# Designing a nanobody against an archaeal lipoate–protein ligase

The starting design is a 124-residue nanobody (VHH) that sits against helices and a neighbouring loop and strand of its target, lipoate–protein ligase from Candidatus Bathyarchaeota archaeon.

Target sequence: MCTPIKNGQTDLALSRQRIHTADYKAPGGKLVRVTIIEDSGIIRQAQITGDFFLLPEESLTRLEQSLIGIMITESAVKKVVDDFFTETGAQGLGVTREDFAKAITSVKEPD

Starting design: QVQLQESGGGLVQAGGSLRLSCAASEHTYSHNALGWFRQAPGKEREFVAAIHRRLGETYYADSVKGRFTISRDNAKRTQYLQMSSLKPEDTAVYYCAAAWGLEYIRNPDLVDYWGQGTQVTVSS

Numbering runs sequentially along each chain, not by an antibody scheme. All structures and binding effects here are predicted by computation, not measured in a laboratory.

All three binding loops take part. In CDR1, S30 hydrogen-bonds to target E87, and N32 to the backbone of target Q65. In CDR2, H52, R54 and L55 cover target I68, G69 and I70, while E57 pairs with target R44. In CDR3, W100 lies against target R62, F84, E87 and T88, and E103 hydrogen-bonds to target Q65.

Each trial changes the best design so far, called the parent sequence.

## Trial 1: H27→D/Y104→R

H27 in CDR1 grazes target E87, and Y104 in CDR3 grazes target T61 and Q65. What does this pair of changes do to affinity?

Result: It sharply reduces predicted affinity. No reliable binding pose emerges. Aspartate may repel target E87, or arginine may be a poor substitute for the aromatic ring.

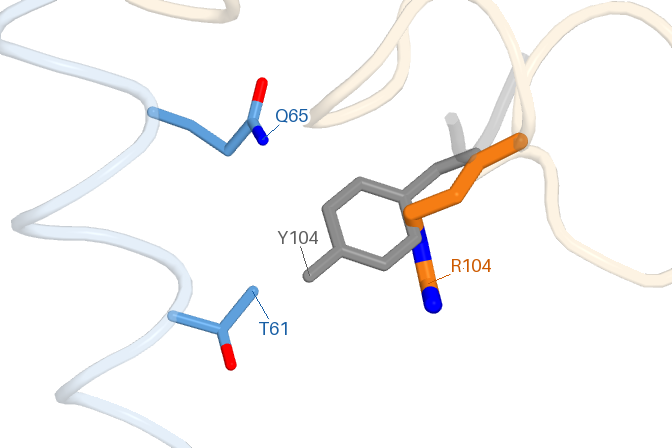
Y104→R near target T61 and Q65, with the old side chain gray, the new one orange and target residues blue. Here and below, any dashes link polar atoms that lie close in one sampled model; the text follows the consensus of the predictions, so the two can differ.

## Trial 2: G101→H/D112→Y

In CDR3, G101 lightly touches target Q65, and D112 target R62. Should this variant bind worse than the parent sequence?

Result: Yes, it is predicted to bind far worse. The binder cannot be placed with confidence. Possibly the loop needs glycine's flexibility, or target R62 favors a negative neighbour.

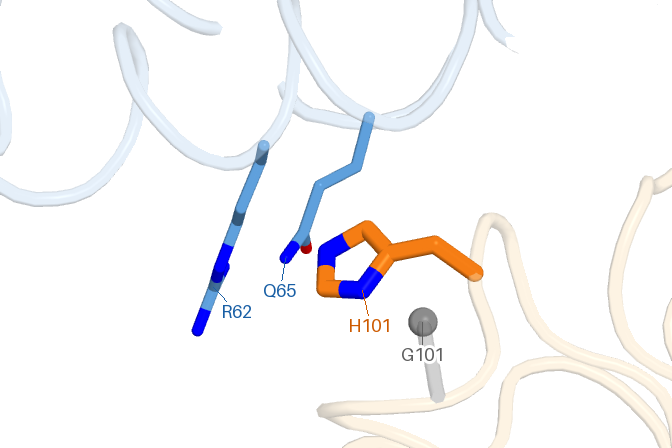
G101→H near target R62 and Q65.

## Trial 3: E57→R/E103→N

E57 in CDR2 forms a salt bridge with target R44, and E103 in CDR3 hydrogen-bonds to target Q65. Does the nanobody bind better with these changes?

Result: No, predicted binding is far worse. The complex has no dependable structure. Arginine facing target R44 would turn attraction into repulsion, though shortening binder residue 103 may also contribute.

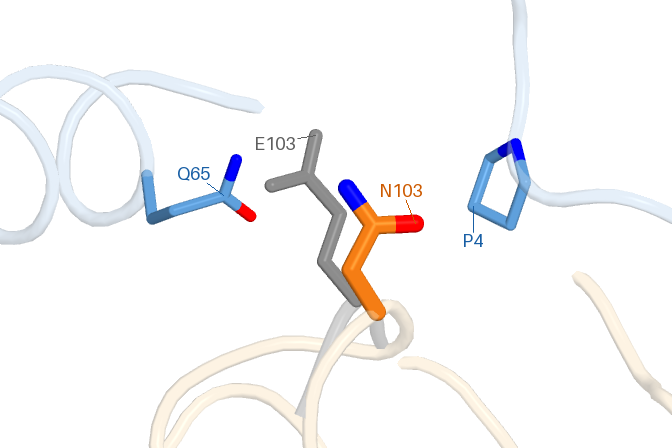
E103→N near target P4 and Q65, with the variant laid onto the parent's pose.

## Trial 4: H52→I/L55→M

In CDR2, H52 rests against target I68, and L55 against target R44, I68 and G69. How do these changes affect affinity?

Result: They reduce predicted affinity. M55 keeps leucine's partners, but I52 only skims target I68. New hydrogen bonds from binder N32, R54 and the L102 backbone do not compensate. Looser packing at 52 may be responsible, or methionine's greater flexibility.

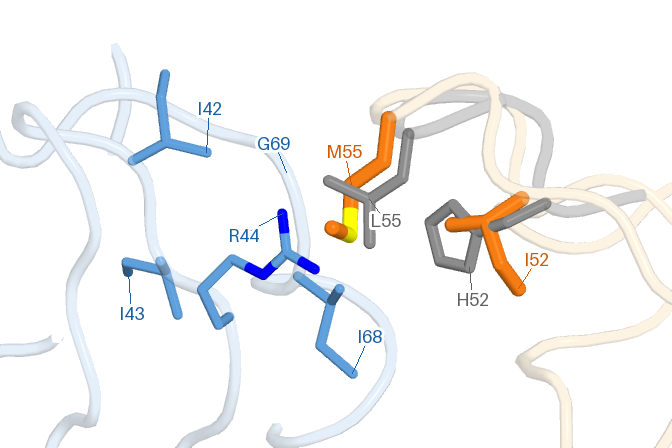
H52→I/L55→M near target R44, I68 and G69.

## Trial 5: L55→A/E103→H

Binder L55 covers target R44, I68 and G69, while binder E103 hydrogen-bonds to target Q65. Should we expect this variant to bind worse?

Result: Yes, far worse in the prediction. No convincing pose is found. Alanine probably leaves a gap where leucine packs, but its effect cannot be separated from the histidine's.

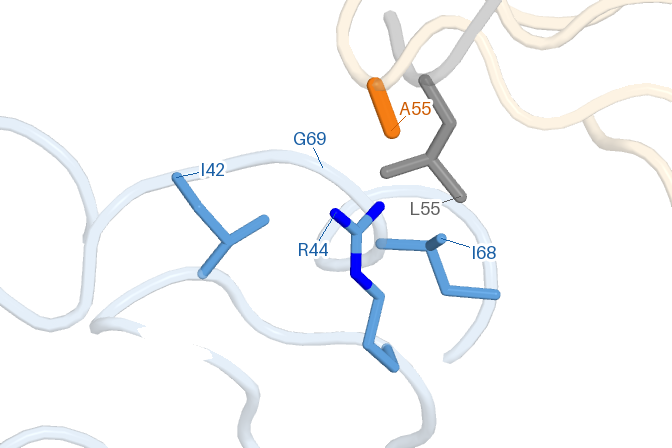
L55→A near target I42, R44, I68 and G69.

## Trial 6: L102→I

L102 in CDR3 just brushes target Q65. Does isoleucine bind better here?

Result: No, predicted binding is about the same, and the parent sequence stays. I102 makes the same faint contact, which suggests that either of these similarly sized hydrophobic residues fits.

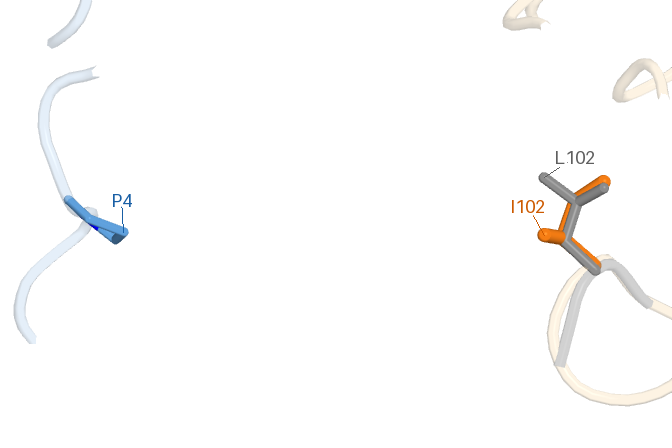
L102→I near target P4.

## Trial 7: N32→R

N32 in CDR1 hydrogen-bonds to the backbone of target Q65. What does arginine do to affinity?

Result: It greatly reduces computed affinity. The pose becomes uncertain. A short amide can sit close to the target helix, where a long, charged side chain probably lacks room.

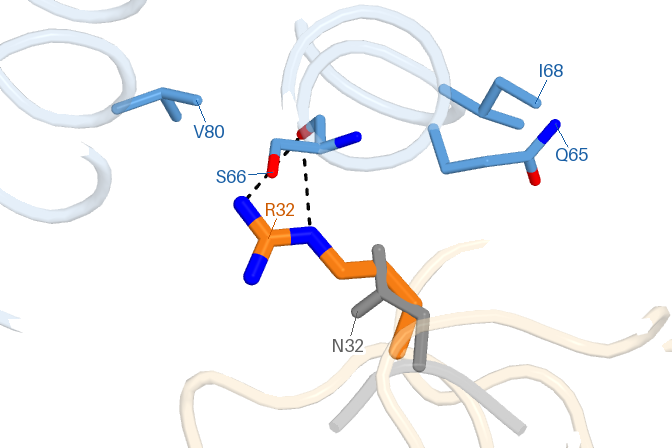
N32→R near target Q65, S66, I68 and V80.

## Trial 8: L55→Y

This time binder L55, lying against target R44, I68 and G69, changes alone. Should the tyrosine variant bind worse than the parent sequence?

Result: Yes, it is expected to bind far worse. It yields no trustworthy pose. The larger, rigid ring may not fit a spot that seems to suit a medium-sized aliphatic side chain.

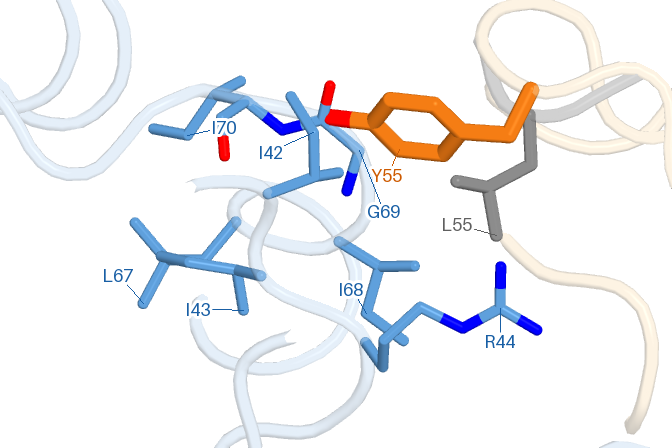
L55→Y near target R44, I68, G69 and I70, with the variant laid onto the parent's pose.

## Trial 9: G101→L/L102→F

Both of these CDR3 residues make only glancing contact with target Q65. Does the nanobody bind better with larger side chains here?

Result: No, modelled binding is far worse. No clear docking arrangement remains. Both variants that replace G101 fare badly, hinting that the loop needs glycine, although each carries a second change.

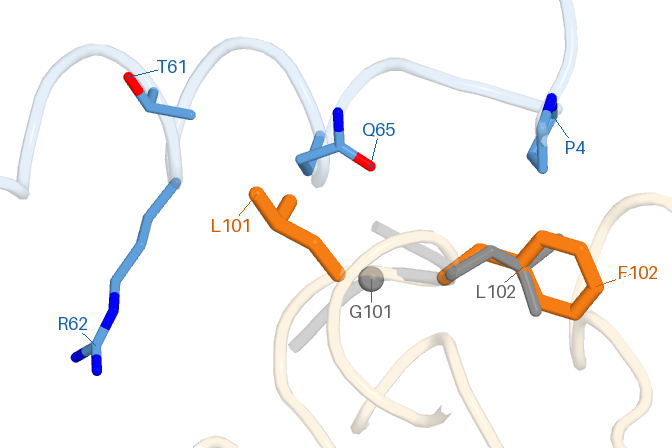
G101→L/L102→F near target P4, T61, R62 and Q65, with the variant laid onto the parent's pose.

## Trial 10: R54→S/R106→G

R54 in CDR2 lies along target G69 and I70, while R106 in CDR3 has no lasting target contact. What does replacing both arginines do to affinity?

Result: Predicted affinity falls steeply. The binder's placement becomes unreliable. Serine is probably too short to cover the target loop, and glycine could also loosen CDR3.

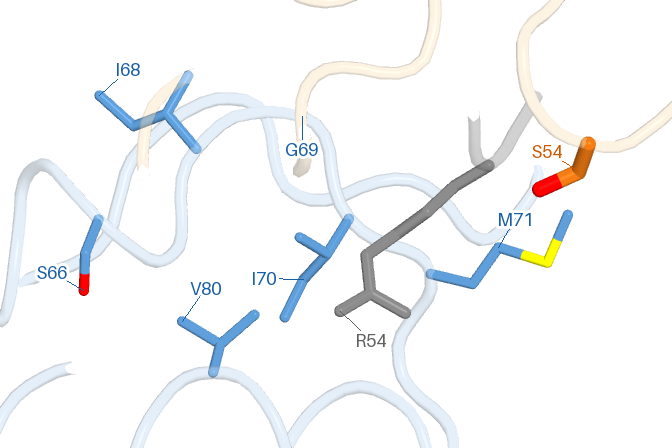
R54→S near target I68, G69, I70 and M71.

## Trial 11: Y59→R

Y59 in CDR2 does not consistently touch the target. Should the arginine variant bind worse than the parent sequence?

Result: No, it is predicted to bind better, and Y59→R is carried forward. R59 has no steady contact either. Elsewhere, binder Y29 now packs against target D83, and the backbones of binder Y29 and S30 hydrogen-bond to target E87. The benefit appears indirect, and the contacts do not show how it arises.

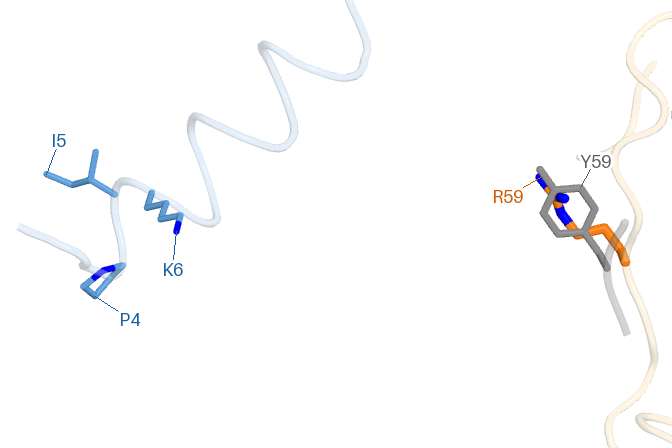
Y59→R with target P4, I5 and K6.

## Trial 12: W100→E/E103→L

In the new parent's CDR3, W100 nestles against target R62, F84 and T88, and E103 only grazes target Q65. Do these changes improve binding?

Result: No, predicted binding is far worse. The variant has no well-defined pose. Glutamate might pair with target R62, but probably cannot replace tryptophan's broad packing surface. Binder L103 may add to the loss.

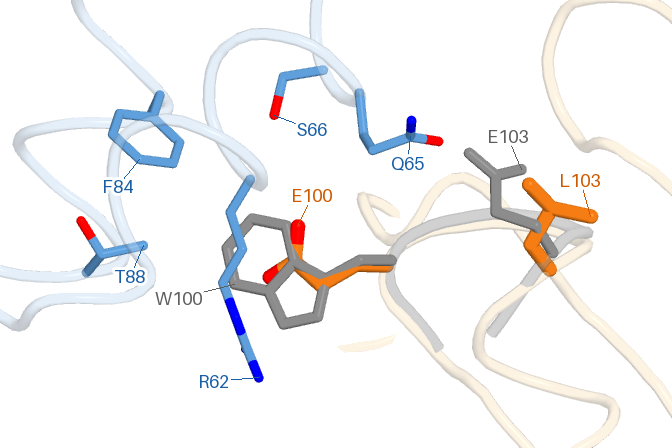
W100→E/E103→L near target R62, Q65, F84 and T88, with the variant laid onto the parent's pose.

## Trial 13: Y29→N/A99→S

Y29 in CDR1 leans on target D83, and its backbone hydrogen-bonds to target E87. A99 in CDR3 has no regular target contact. What do these changes do to affinity?

Result: They raise predicted affinity, and both join the parent sequence. N29 retains tyrosine's contacts, S99 makes no steady one, and binder N32 gains a hydrogen bond to the backbone of target S66. A small polar residue may suit this charged helix, or serine may adjust CDR3.

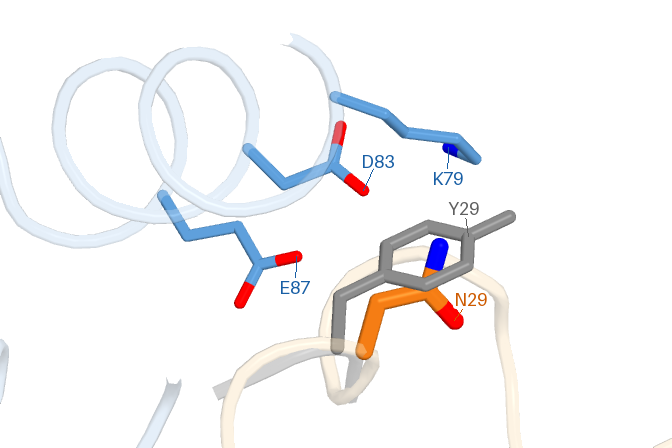
Y29→N near target K79, D83 and E87.

## Trial 14: H31→R/R106→T

Neither H31 in CDR1 nor R106 in CDR3 steadily touches the target. Should this variant bind worse than the parent sequence?

Result: No, it is predicted to bind about the same, and neither change is kept. R31 forms a salt bridge with target E87, while T106 stays out of contact. The cost of desolvating and ordering arginine may cancel the attraction.

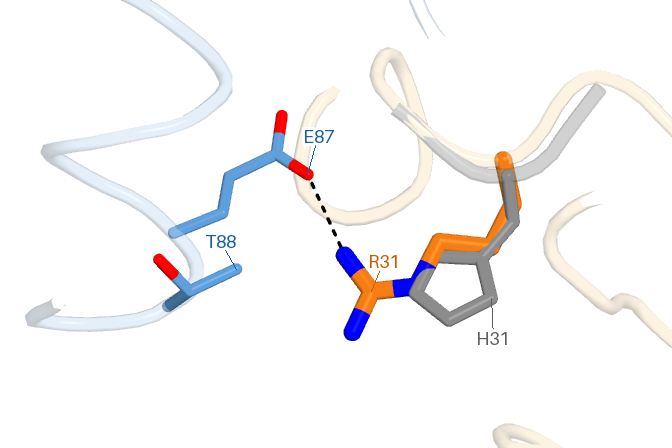
H31→R near target E87 and T88.

## Trial 15: R53→W

R53 lies between contacting residues in CDR2 but has no stable target partner itself. Does the nanobody bind better with tryptophan?

Result: No, computed binding is worse. W53 finds no partner either, so the contacts do not explain the loss. Altered loop shape or charge could be involved.

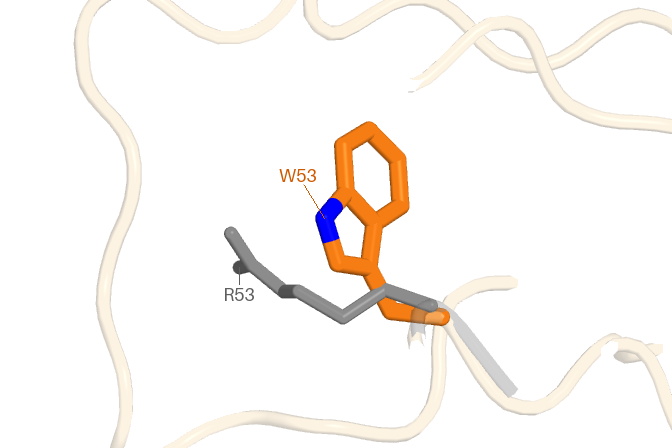
R53→W, with no target residue close enough to be drawn.

## Trial 16: T28→K/A33→I

In CDR1, T28 scarcely reaches target E87, and A33 has no persistent target contact. What happens to affinity with these changes?

Result: Predicted affinity rises, and both are carried forward. K28 packs against target E87 and forms a salt bridge with it, while I33 stays off the target. Binder N29 gains packing against target K79 and V80, and its backbone hydrogen-bonds to target D83. Binder S30 loses its hydrogen bonds to target E87, and binder N32 its bond to the backbone of target S66. The new charge pair plausibly helps, though I33 could also reshape the loop.

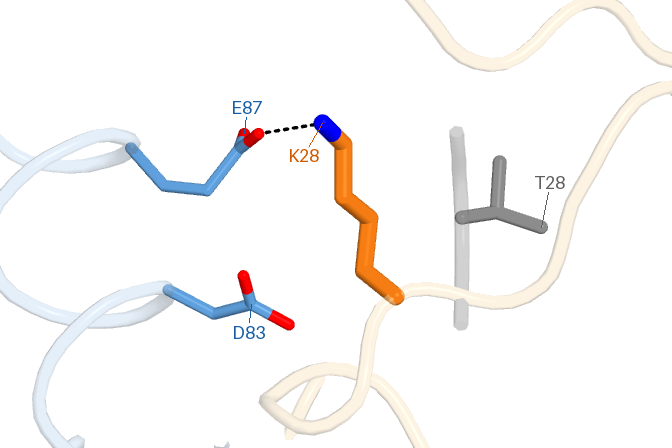
T28→K near target D83 and E87, with the old binder laid onto the new pose.

## Trial 17: Y104→A

Y104 in CDR3 now rests against target T61 and Q65. Should the alanine variant bind worse than the parent sequence?

Result: Yes, it is predicted to bind far worse. A104 loses contact with the target. Binder K28 also loses its salt bridge, and binder N29 its packing against target K79 and backbone bond to target D83. New contacts from binder S30, W100 and E103 do not make up for this. The ring may steady the whole pose, including CDR1.

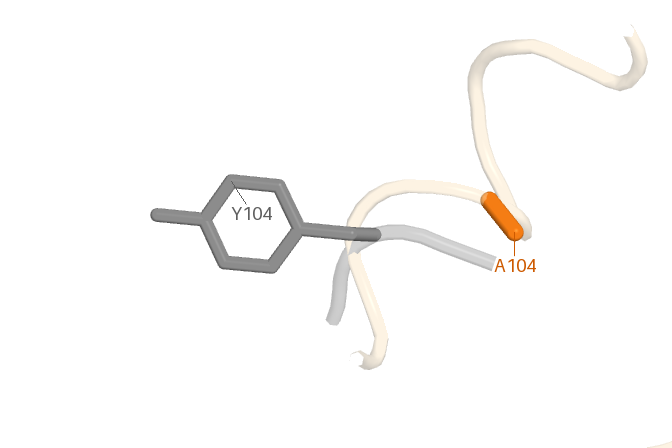
Y104→A, with the old binder laid onto the new pose and no target residue close enough to be drawn.

## The final design

The best design comes from trial 16 and carries T28→K/Y29→N/A33→I/Y59→R/A99→S. It is predicted to bind far better than the start, with a confidently modelled interface.

Final sequence: QVQLQESGGGLVQAGGSLRLSCAASEHKNSHNILGWFRQAPGKEREFVAAIHRRLGETRYADSVKGRFTISRDNAKRTQYLQMSSLKPEDTAVYYCAASWGLEYIRNPDLVDYWGQGTQVTVSS

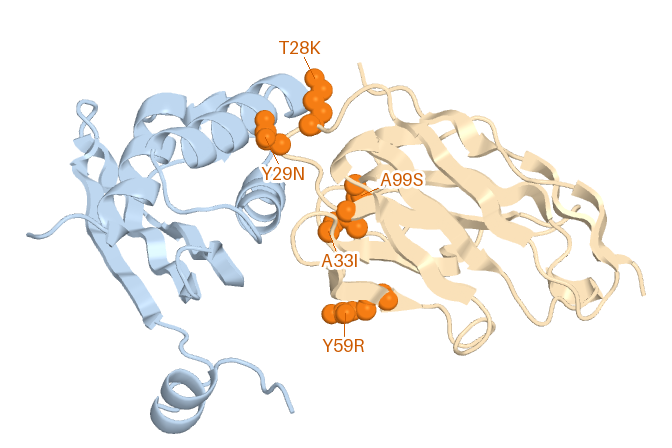
The final complex, with the target pale blue, the binder pale orange and side chains that differ from the start as orange spheres.

## What this target wants from a binder

Along the target helix bearing D83 and E87, the predictions favor a polar CDR1, with lysine at 28 to pair with target E87 and a compact asparagine at 29 against target K79, V80 and D83. Each arrives with a second change, so neither earns sole credit. Binder S30 and H31 add hydrogen bonds to target S66 and R62, respectively.

Around target R44 and the I68–I70 loop, the predictions favor close packing from CDR2: histidine at 52, a long arginine at 54 and a medium-sized leucine at 55. Against target T61, R62 and Q65, they favor aromatic rings at binder 100 and 104, with the clearest evidence for Y104. Binder D112 adds a salt bridge to target R62, and binder Y113 a hydrogen bond to target E87. Outside direct contact, arginine is favored at binder 53 and 59.

The predictions argue against arginine at binder 32, tyrosine at 55 and alanine at 104. Less certainly, because the evidence comes from paired changes, they discourage replacing binder W100 or G101, shortening R54 or L55, and reversing the charge of E57.